# Reading a nanobody interface on a HIT-like protein

The target was a HIT-like protein from Actinomycetes: MSDAGAAETLFERIIAGEIPAEVVYQDDATFAFRDINPQARVHVLVVPRKRYRNVGELAEADPELLSRVLVTARKVAEIEEISESGYRVVFNTDADAGQTVFHVHAHVLGGEQLGLFGKPQAGAR

The starting binder was a nanobody (VHH) of 124 residues: EVQLVESGGGVVQPGRSLRLSCAASGFTFSIYNMHWVRQAPGKGLEWIGNINIRGKANYNPSLKSLVTISRDDSTNTLYLQMNSLRAEDTAIYYCARNVIVRKEKIKTKPYSSWGKGTLVTVSS

In silico complex, binder last:
């Protein structure tokens, strides 16, 4: 163990402004930015500022913060003008779901017809 | 309630320097990236730059040599130092939170917080 200060997650560095991102919304508890590799015309990540590994851990440890993540997802839908057309909010947990950053985040997807049951969304439209 | 109040504007002669301030309240200033934006008469919004929570500033390349952004988290104050002012720098200057910037351009969105602006007029 050569480094006692364990590296920040990618999202912690984005929240701090060290890594550029297109910020969509933030408040004292949550932060939302566009995914660099979007899977739909609107693909925004909503992240609590406090690090938890996944949504299950967040839900048990701080249900109020989870609620705020979901409220921010709704605000993102309003900002991106997909409230009326519809959007999907997705949390991926661990490898089979494709989670690669272990700082919990919700995917807000919309702006086009989405695939069913978690299938990757085609980039049409 | 989020409030941003700019000050320090006024009439200045070309070639002079001016420092603008933005007093922030109603939110935890120290955890937000903050922006300076301006709007010249008859023009759209122009992004000047931002500053992250660790004090690193990023600037619109066209303005980089003319401006410096800083912050004082102990007084919840954002600063814009402008040097070698030109007539084209005449504008209303705003500080802002929660703005979207793409290729140095600003998109107005709901939940953005803006000050009322301070007018800078550069004329002889």
């Amino acid at each position: 163990m050569s480094d006692a200060g364990a590296a920040e997650t990618l999202f912690e560095r984005i929240i701090a402004g060290e890594i550029p991102a297109e910020v969509v919304y933030q408040d004292d508890a949550t932060f939302a930015f566009r995914d660099i590799n979007p899977q739909a015309r609107v693909h925004v990540l909503v992240v609590p500022r406090k690090r938890y590994r996944n949504v299950g851990e967040l839900a048990e440890a701080d249900p109020e913060l989870l609620s705020r993540v979901l409220v921010t997802a709704r605000k993102v839908a309003e900002i991106e003008e997909i409230s009326e057309s519809g959007y999907r909010v997705v949390f991926n947990t661990d490898a089979d779901a494709g989670q690669t950053v272990f700082h919990v985040h919700a995917h807000v997807l919309g702006g086009e017809q989405l695939g069913l049951f978690g299938k990757p969304q085609a980039g049409a439209r | 309630e989020v409030q941003l109040v700019e000050s320090g504007g006024g009439v200045v002669q070309p070639g002079r320097s001016l420092r603008l301030s933005c007093a922030a309240s109603g939110f935890t200033f120290s955890i937000y990236n903050m922006h300076w934006v301006r709007q010249a008469p008859g023009k759209g919004l122009e992004w000047i730059g931002n500053i992250n929570i660790r004090g690193k500033a990023n600037y619109n390349p066209s303005l980089k040599s003319l401006v410096t952004i800083s912050r004082d988290d102990s007084t919840n104050t954002l600063y814009l130092q402008m040097n070698s002012l030109r007539a084209e720098d005449t504008a209303i200057y705003y500080c802002a939170r929660n703005v979207i910037v793409r290729k140095e351009k600003i998109k107005t969105k709901p939940y953005s917080s803006w000050g009322k602006g301070t007018l800078v007029t550069v004329s002889s």

The site centred on the target's strand residues Val24 to Asp27, with the region around Ala16 and Glu18 on one side and a helix bearing Lys75, Glu78 and Ile79 on the other. All three binding loops of the nanobody, CDR1, CDR2 and CDR3, reached it. Numbering is sequential along each chain and follows no antibody scheme. Every structure, and whether each change helped or hurt binding, came from computation without experimental confirmation.

## CDR1 and the central strand

The replacement T28K, in CDR1, left the ranking about the same. Thr28 had hydrogen-bonded to the target's Asp28, whereas lysine only grazed it despite their opposite charges. That bond apparently mattered little, and the starting design was retained.

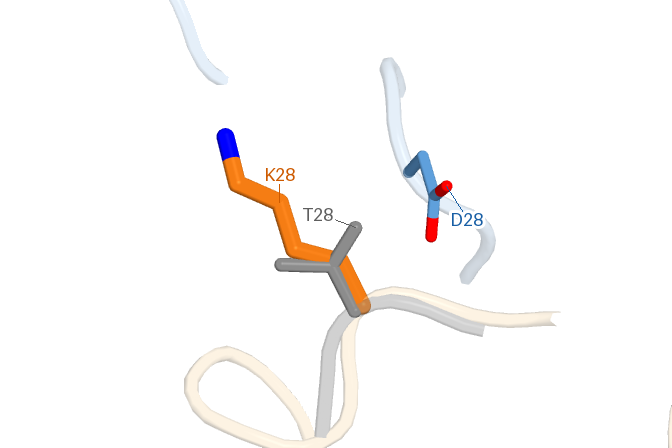
T28K beside target Asp28, with the old side chain gray, the new one orange and target residues blue. These views use one predicted model apiece and draw its polar contacts as dashes; the text follows the consensus of the predictions, so the two can differ.

With N33W, also in CDR1, the design ranked higher and became the best design so far. Asn33 had scarcely reached the target. Tryptophan lay against target Gly17, Val23 and Phe31, hydrogen-bonded to the backbone of Ile15, and bonded through its own backbone to Gln26. Its large ring probably filled a partly nonpolar space that asparagine had left open.

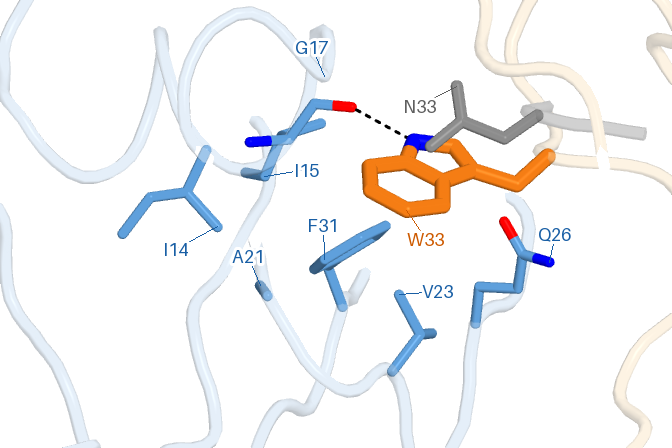
N33W among target residues including Ile15, Gly17, Val23, Gln26 and Phe31.

N98D, in CDR3, had a strongly negative predicted effect. Asn98 had rested on target Tyr25 and Gln26 and hydrogen-bonded to the Gln26 backbone, while aspartate kept only a faint touch on Gln26. The two side chains are similar in shape, so the likely cause was exchanging a hydrogen-bond donor for a negative charge.

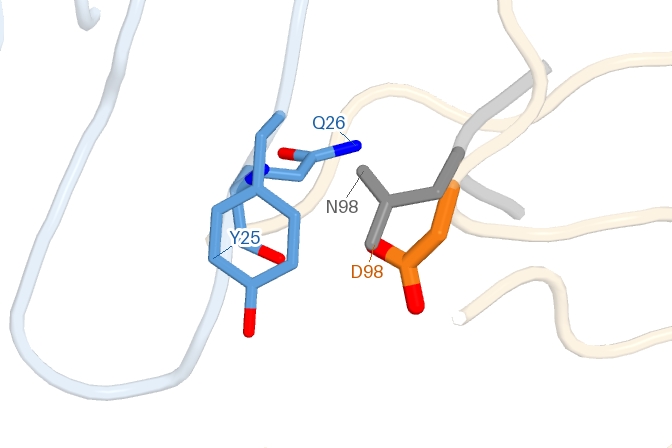
N98D beside target Tyr25 and Gln26.

The design carrying Y32E, in CDR1, was expected to be a weaker binder. Tyr32 had covered target Gln26 and Asp27 and hydrogen-bonded to Asp28. Glutamate retained only the Gln26 contact, and its charge may have been unwelcome near the target's aspartates.

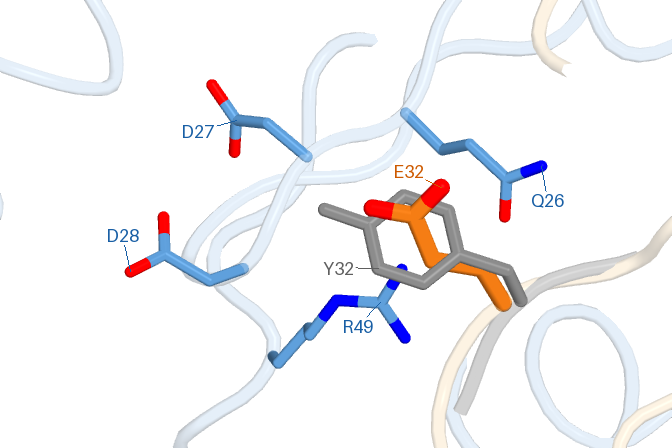
Y32E with target Gln26, Asp27, Asp28 and Arg49.

## CDR3 and the helix around Ile79

Y111G ranked lower than the best design so far. The binder's Tyr111 had nestled against target Tyr25, Lys75, Glu78 and Ile79, with a hydrogen bond to Glu78. Glycine, lacking a side chain, made no lasting contact, which suggested that a ring spanning strand and helix was valuable.

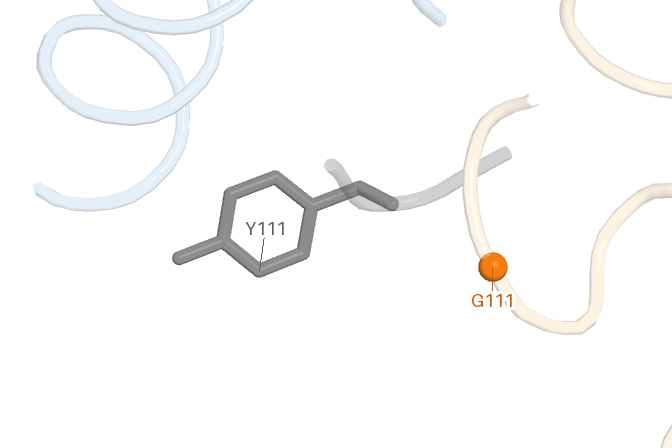
Y111G, with the old binder laid onto the new pose and no target residue close enough to draw.

K109T ranked far higher and joined N33W in the best design so far. Lys109 had formed a salt bridge with target Glu81 and a hydrogen bond to the backbone of Ile79. Threonine gave up both but still leaned on Ile79, while the binder's Asn52 gained contact with target Ala16. A short, branched side chain may cost less to hold in place, but the contacts did not explain so large a gain.

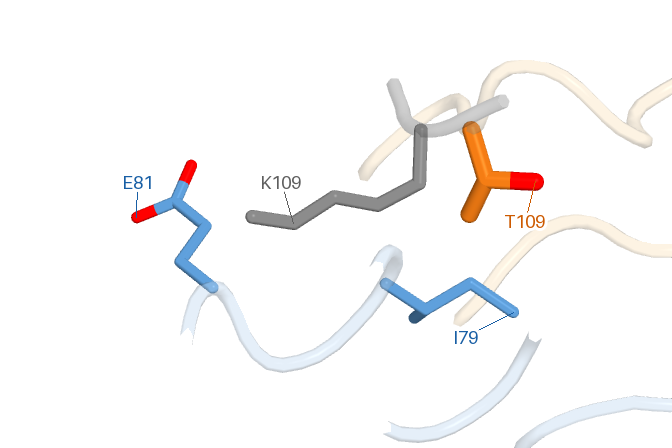
K109T beside target Ile79 and Glu81.

For Y111D, the predicted effect was strongly negative. Aspartate still touched target Tyr25 and formed a salt bridge with Lys75, but it lost tyrosine's contacts with Glu78 and Ile79. The new charge pair seemed a poor substitute for a broad aromatic surface.

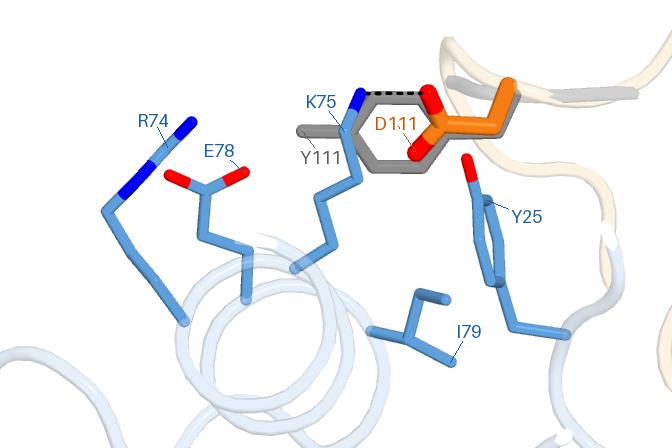
Y111D with target Tyr25, Arg74, Lys75, Glu78 and Ile79.

Elsewhere in CDR3, I100E gave a design that ranked lower. Ile100 had made a nonpolar contact with target Val24. Glutamate instead paired with the target's Arg34 and came close to its Glu80. Lost packing and repulsion between like charges plausibly outweighed the salt bridge.

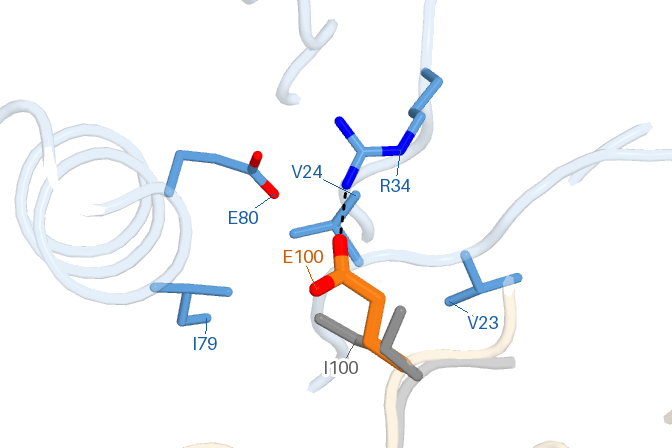
I100E among target residues including Val24, Arg34 and Glu80.

## CDR2 and the neighbouring loops

R54W, in CDR2, was expected to make a much weaker binder. Arg54 had formed salt bridges with target Glu8 and Glu18 and rested against Ala16. Tryptophan stayed on Ala16 and hydrogen-bonded to its backbone, but a neutral ring could not offset the acidic residues, which was probably the main cost.

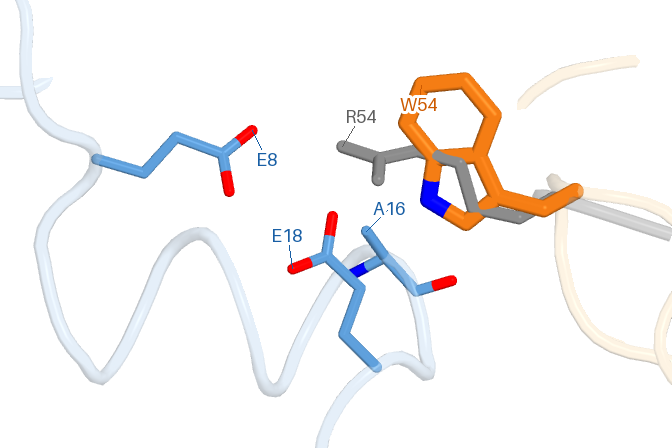
R54W with target Glu8, Ala16 and Glu18.

At the base of CDR3, R97L had an essentially neutral predicted effect and was not kept. Arginine and leucine both merely brushed target Gln26, so even this large change in chemistry had little interface to act on.

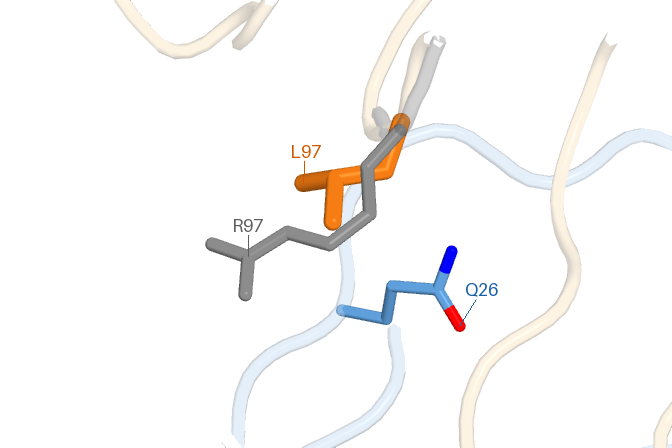
R97L beside target Gln26.

The CDR1 replacement I31V ranked about level with the best design so far and was set aside. The shorter valine lost contact with target Asp28 but still touched Arg49. The hydrogen bond to Arg49 also survived, as it came from the binder's backbone.

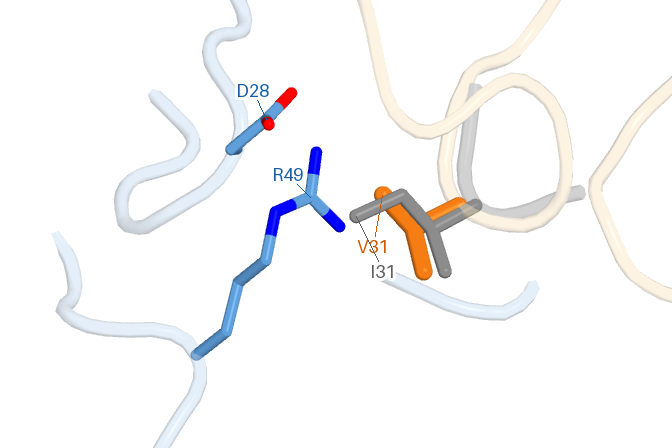
I31V with target Asp28 and Arg49.

N52Q, in CDR2, made no clear difference to the ranking and was not carried forward. Asn52 had sat against target Ala16 and Gly17 and hydrogen-bonded to the Gly17 backbone. The longer glutamine kept only the packing against Gly17, suggesting that the bond contributed little.

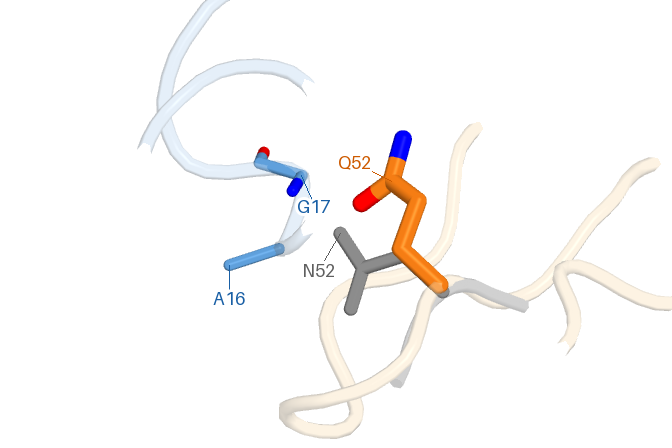
N52Q beside target Ala16 and Gly17.

## The central strand and its flanks

W33N, which restored the starting residue in CDR1, had a negative predicted effect. Tryptophan's contacts with target Ile15, Gly17, Val23 and Phe31 disappeared, and asparagine hardly reached Gln26. The ring thus appeared to remain useful with Thr109 present in the binder, and Trp33 stayed.

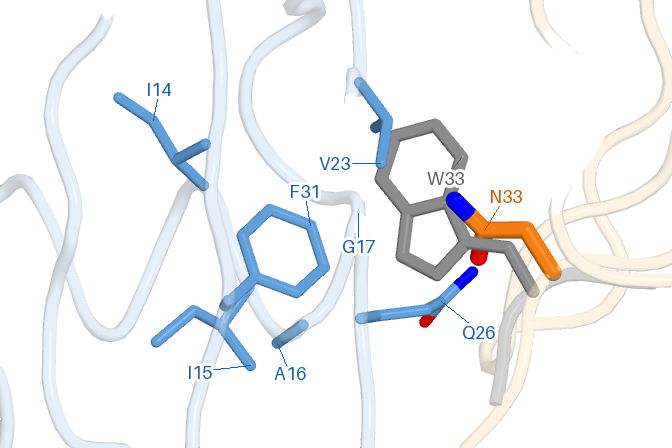
W33N among target residues including Ile15, Gly17, Val23, Gln26 and Phe31.

The design with Y111K, in CDR3, ranked far lower. Lysine held no steady contact, although target Glu78 had been within the tyrosine's reach. Glycine and charges of either sign had all fared worse than tyrosine, pointing to a need for its shape and packing.

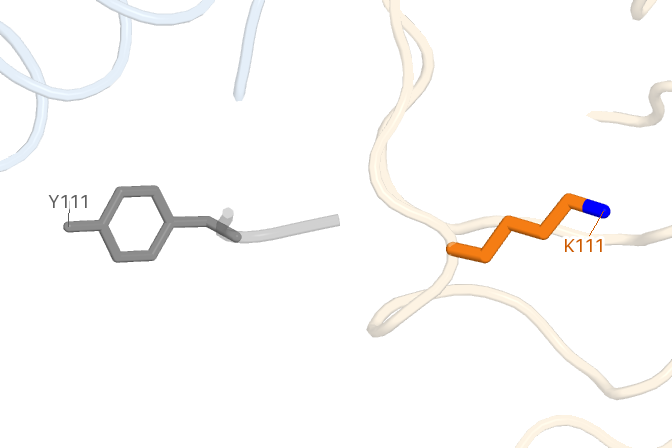
Y111K, with the old binder superimposed on the new pose and no target residue near enough to show.

With R54D, in CDR2, the nanobody was expected to be a far weaker binder. The salt bridges to target Glu8 and Glu18 vanished, aspartate found no stable partner, and the binder shifted on the target. Repulsion may have contributed, but the loss shared with R54W was the positive charge.

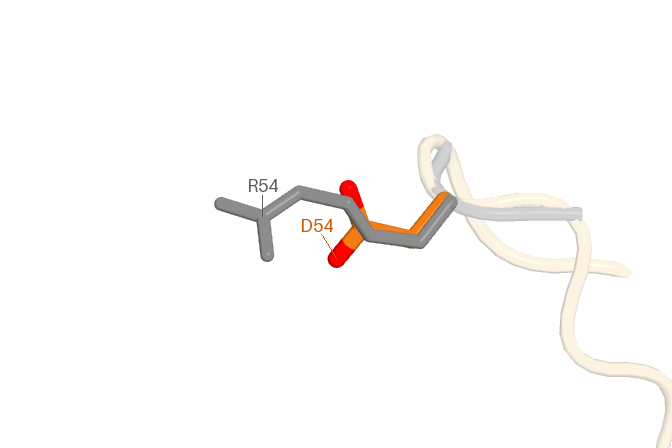
R54D, with the old binder laid onto the new pose and no target residue close enough to draw.

## The target loops at Asp28 and Gly17

I31L, in CDR1, left the ranking essentially unchanged and was not adopted. Leucine kept the contact with target Asp28 and the backbone hydrogen bond to Arg49, but no longer packed against Arg49. Valine had made the opposite trade, so neither side-chain contact seemed essential alone.

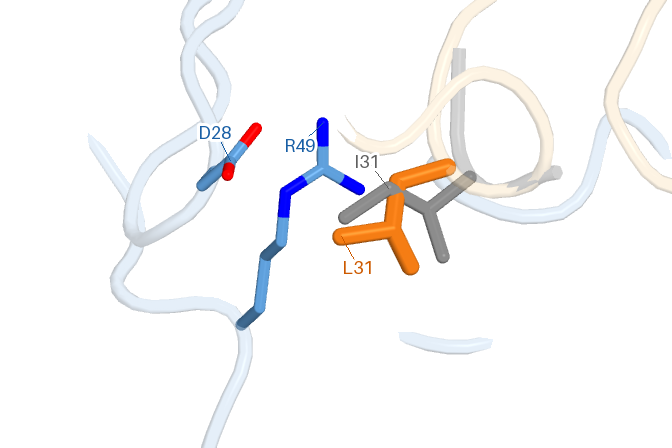
I31L with target Asp28 and Arg49.

Next door, the predicted effect of Y32F was neutral, and tyrosine was retained. Phenylalanine still covered target Gln26 and Asp27 but lost the contacts with Asp28, hydrogen bonds included. Read alongside Y32E, this implied that the ring mattered more than its hydroxyl group.

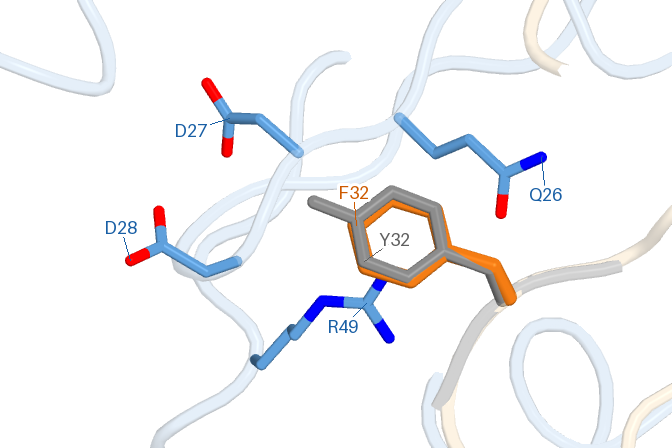
Y32F with target Gln26, Asp27, Asp28 and Arg49.

N52V, in CDR2, ranked higher and was kept. Valine lay against target Ala16 and Gly17, as asparagine had, without the hydrogen bond to the Gly17 backbone. Elsewhere, the binder's Thr28 regained its bond to target Asp28. Since glutamine had brought no gain, a compact nonpolar side chain probably suited this patch better than an amide, which must shed water to make contact.

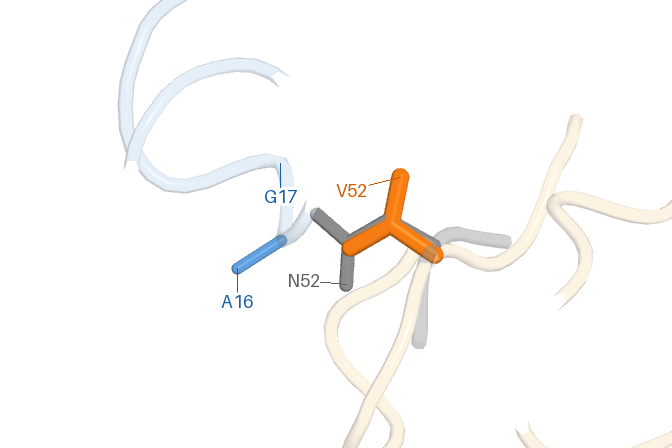
N52V beside target Ala16 and Gly17.

## The whole interface

The best design overall, N33W/N52V/K109T, ranked far higher than the start and had a confidently predicted interface: EVQLVESGGGVVQPGRSLRLSCAASGFTFSIYWMHWVRQAPGKGLEWIGNIVIRGKANYNPSLKSLVTISRDDSTNTLYLQMNSLRAEDTAIYYCARNVIVRKEKIKTTPYSSWGKGTLVTVSS

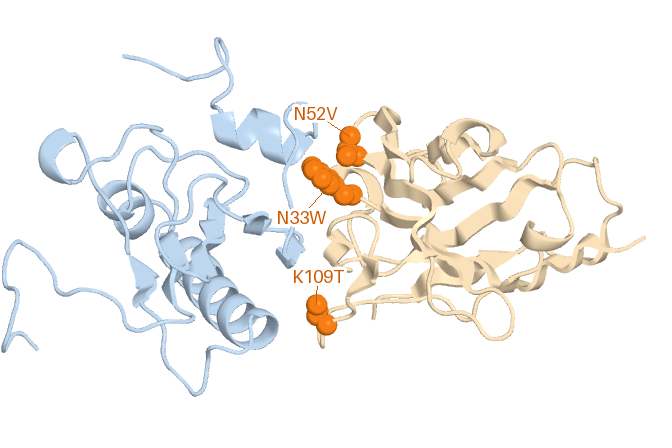
The final complex, with the target pale blue, the binder pale orange and the side chains of N33W/N52V/K109T as orange spheres.

Against this target, the predictions favored aromatic side chains around the central strand: tryptophan at binder position 33 against target Val23 and Phe31, tyrosine or phenylalanine at 32, and tyrosine at 111 between strand and helix. They also favored a neutral amide at binder position 98 for the target's Gln26 backbone, a positive arginine at 54 facing target Glu18, and a nonpolar isoleucine at 100 on target Val24. Compact, branched residues did best at binder positions 52 and 109, while 28, 31 and 97 tolerated the replacements tried.

The predictions disfavored acidic residues at binder positions 32, 54, 98, 100 and 111, removal of the rings at 33 and 111, and exchange of the charge at 54 for aromatic bulk. A salt bridge alone was a poor guide, since designs that gained one at the expense of packing ranked lower, and one that gave up a salt bridge ranked far higher.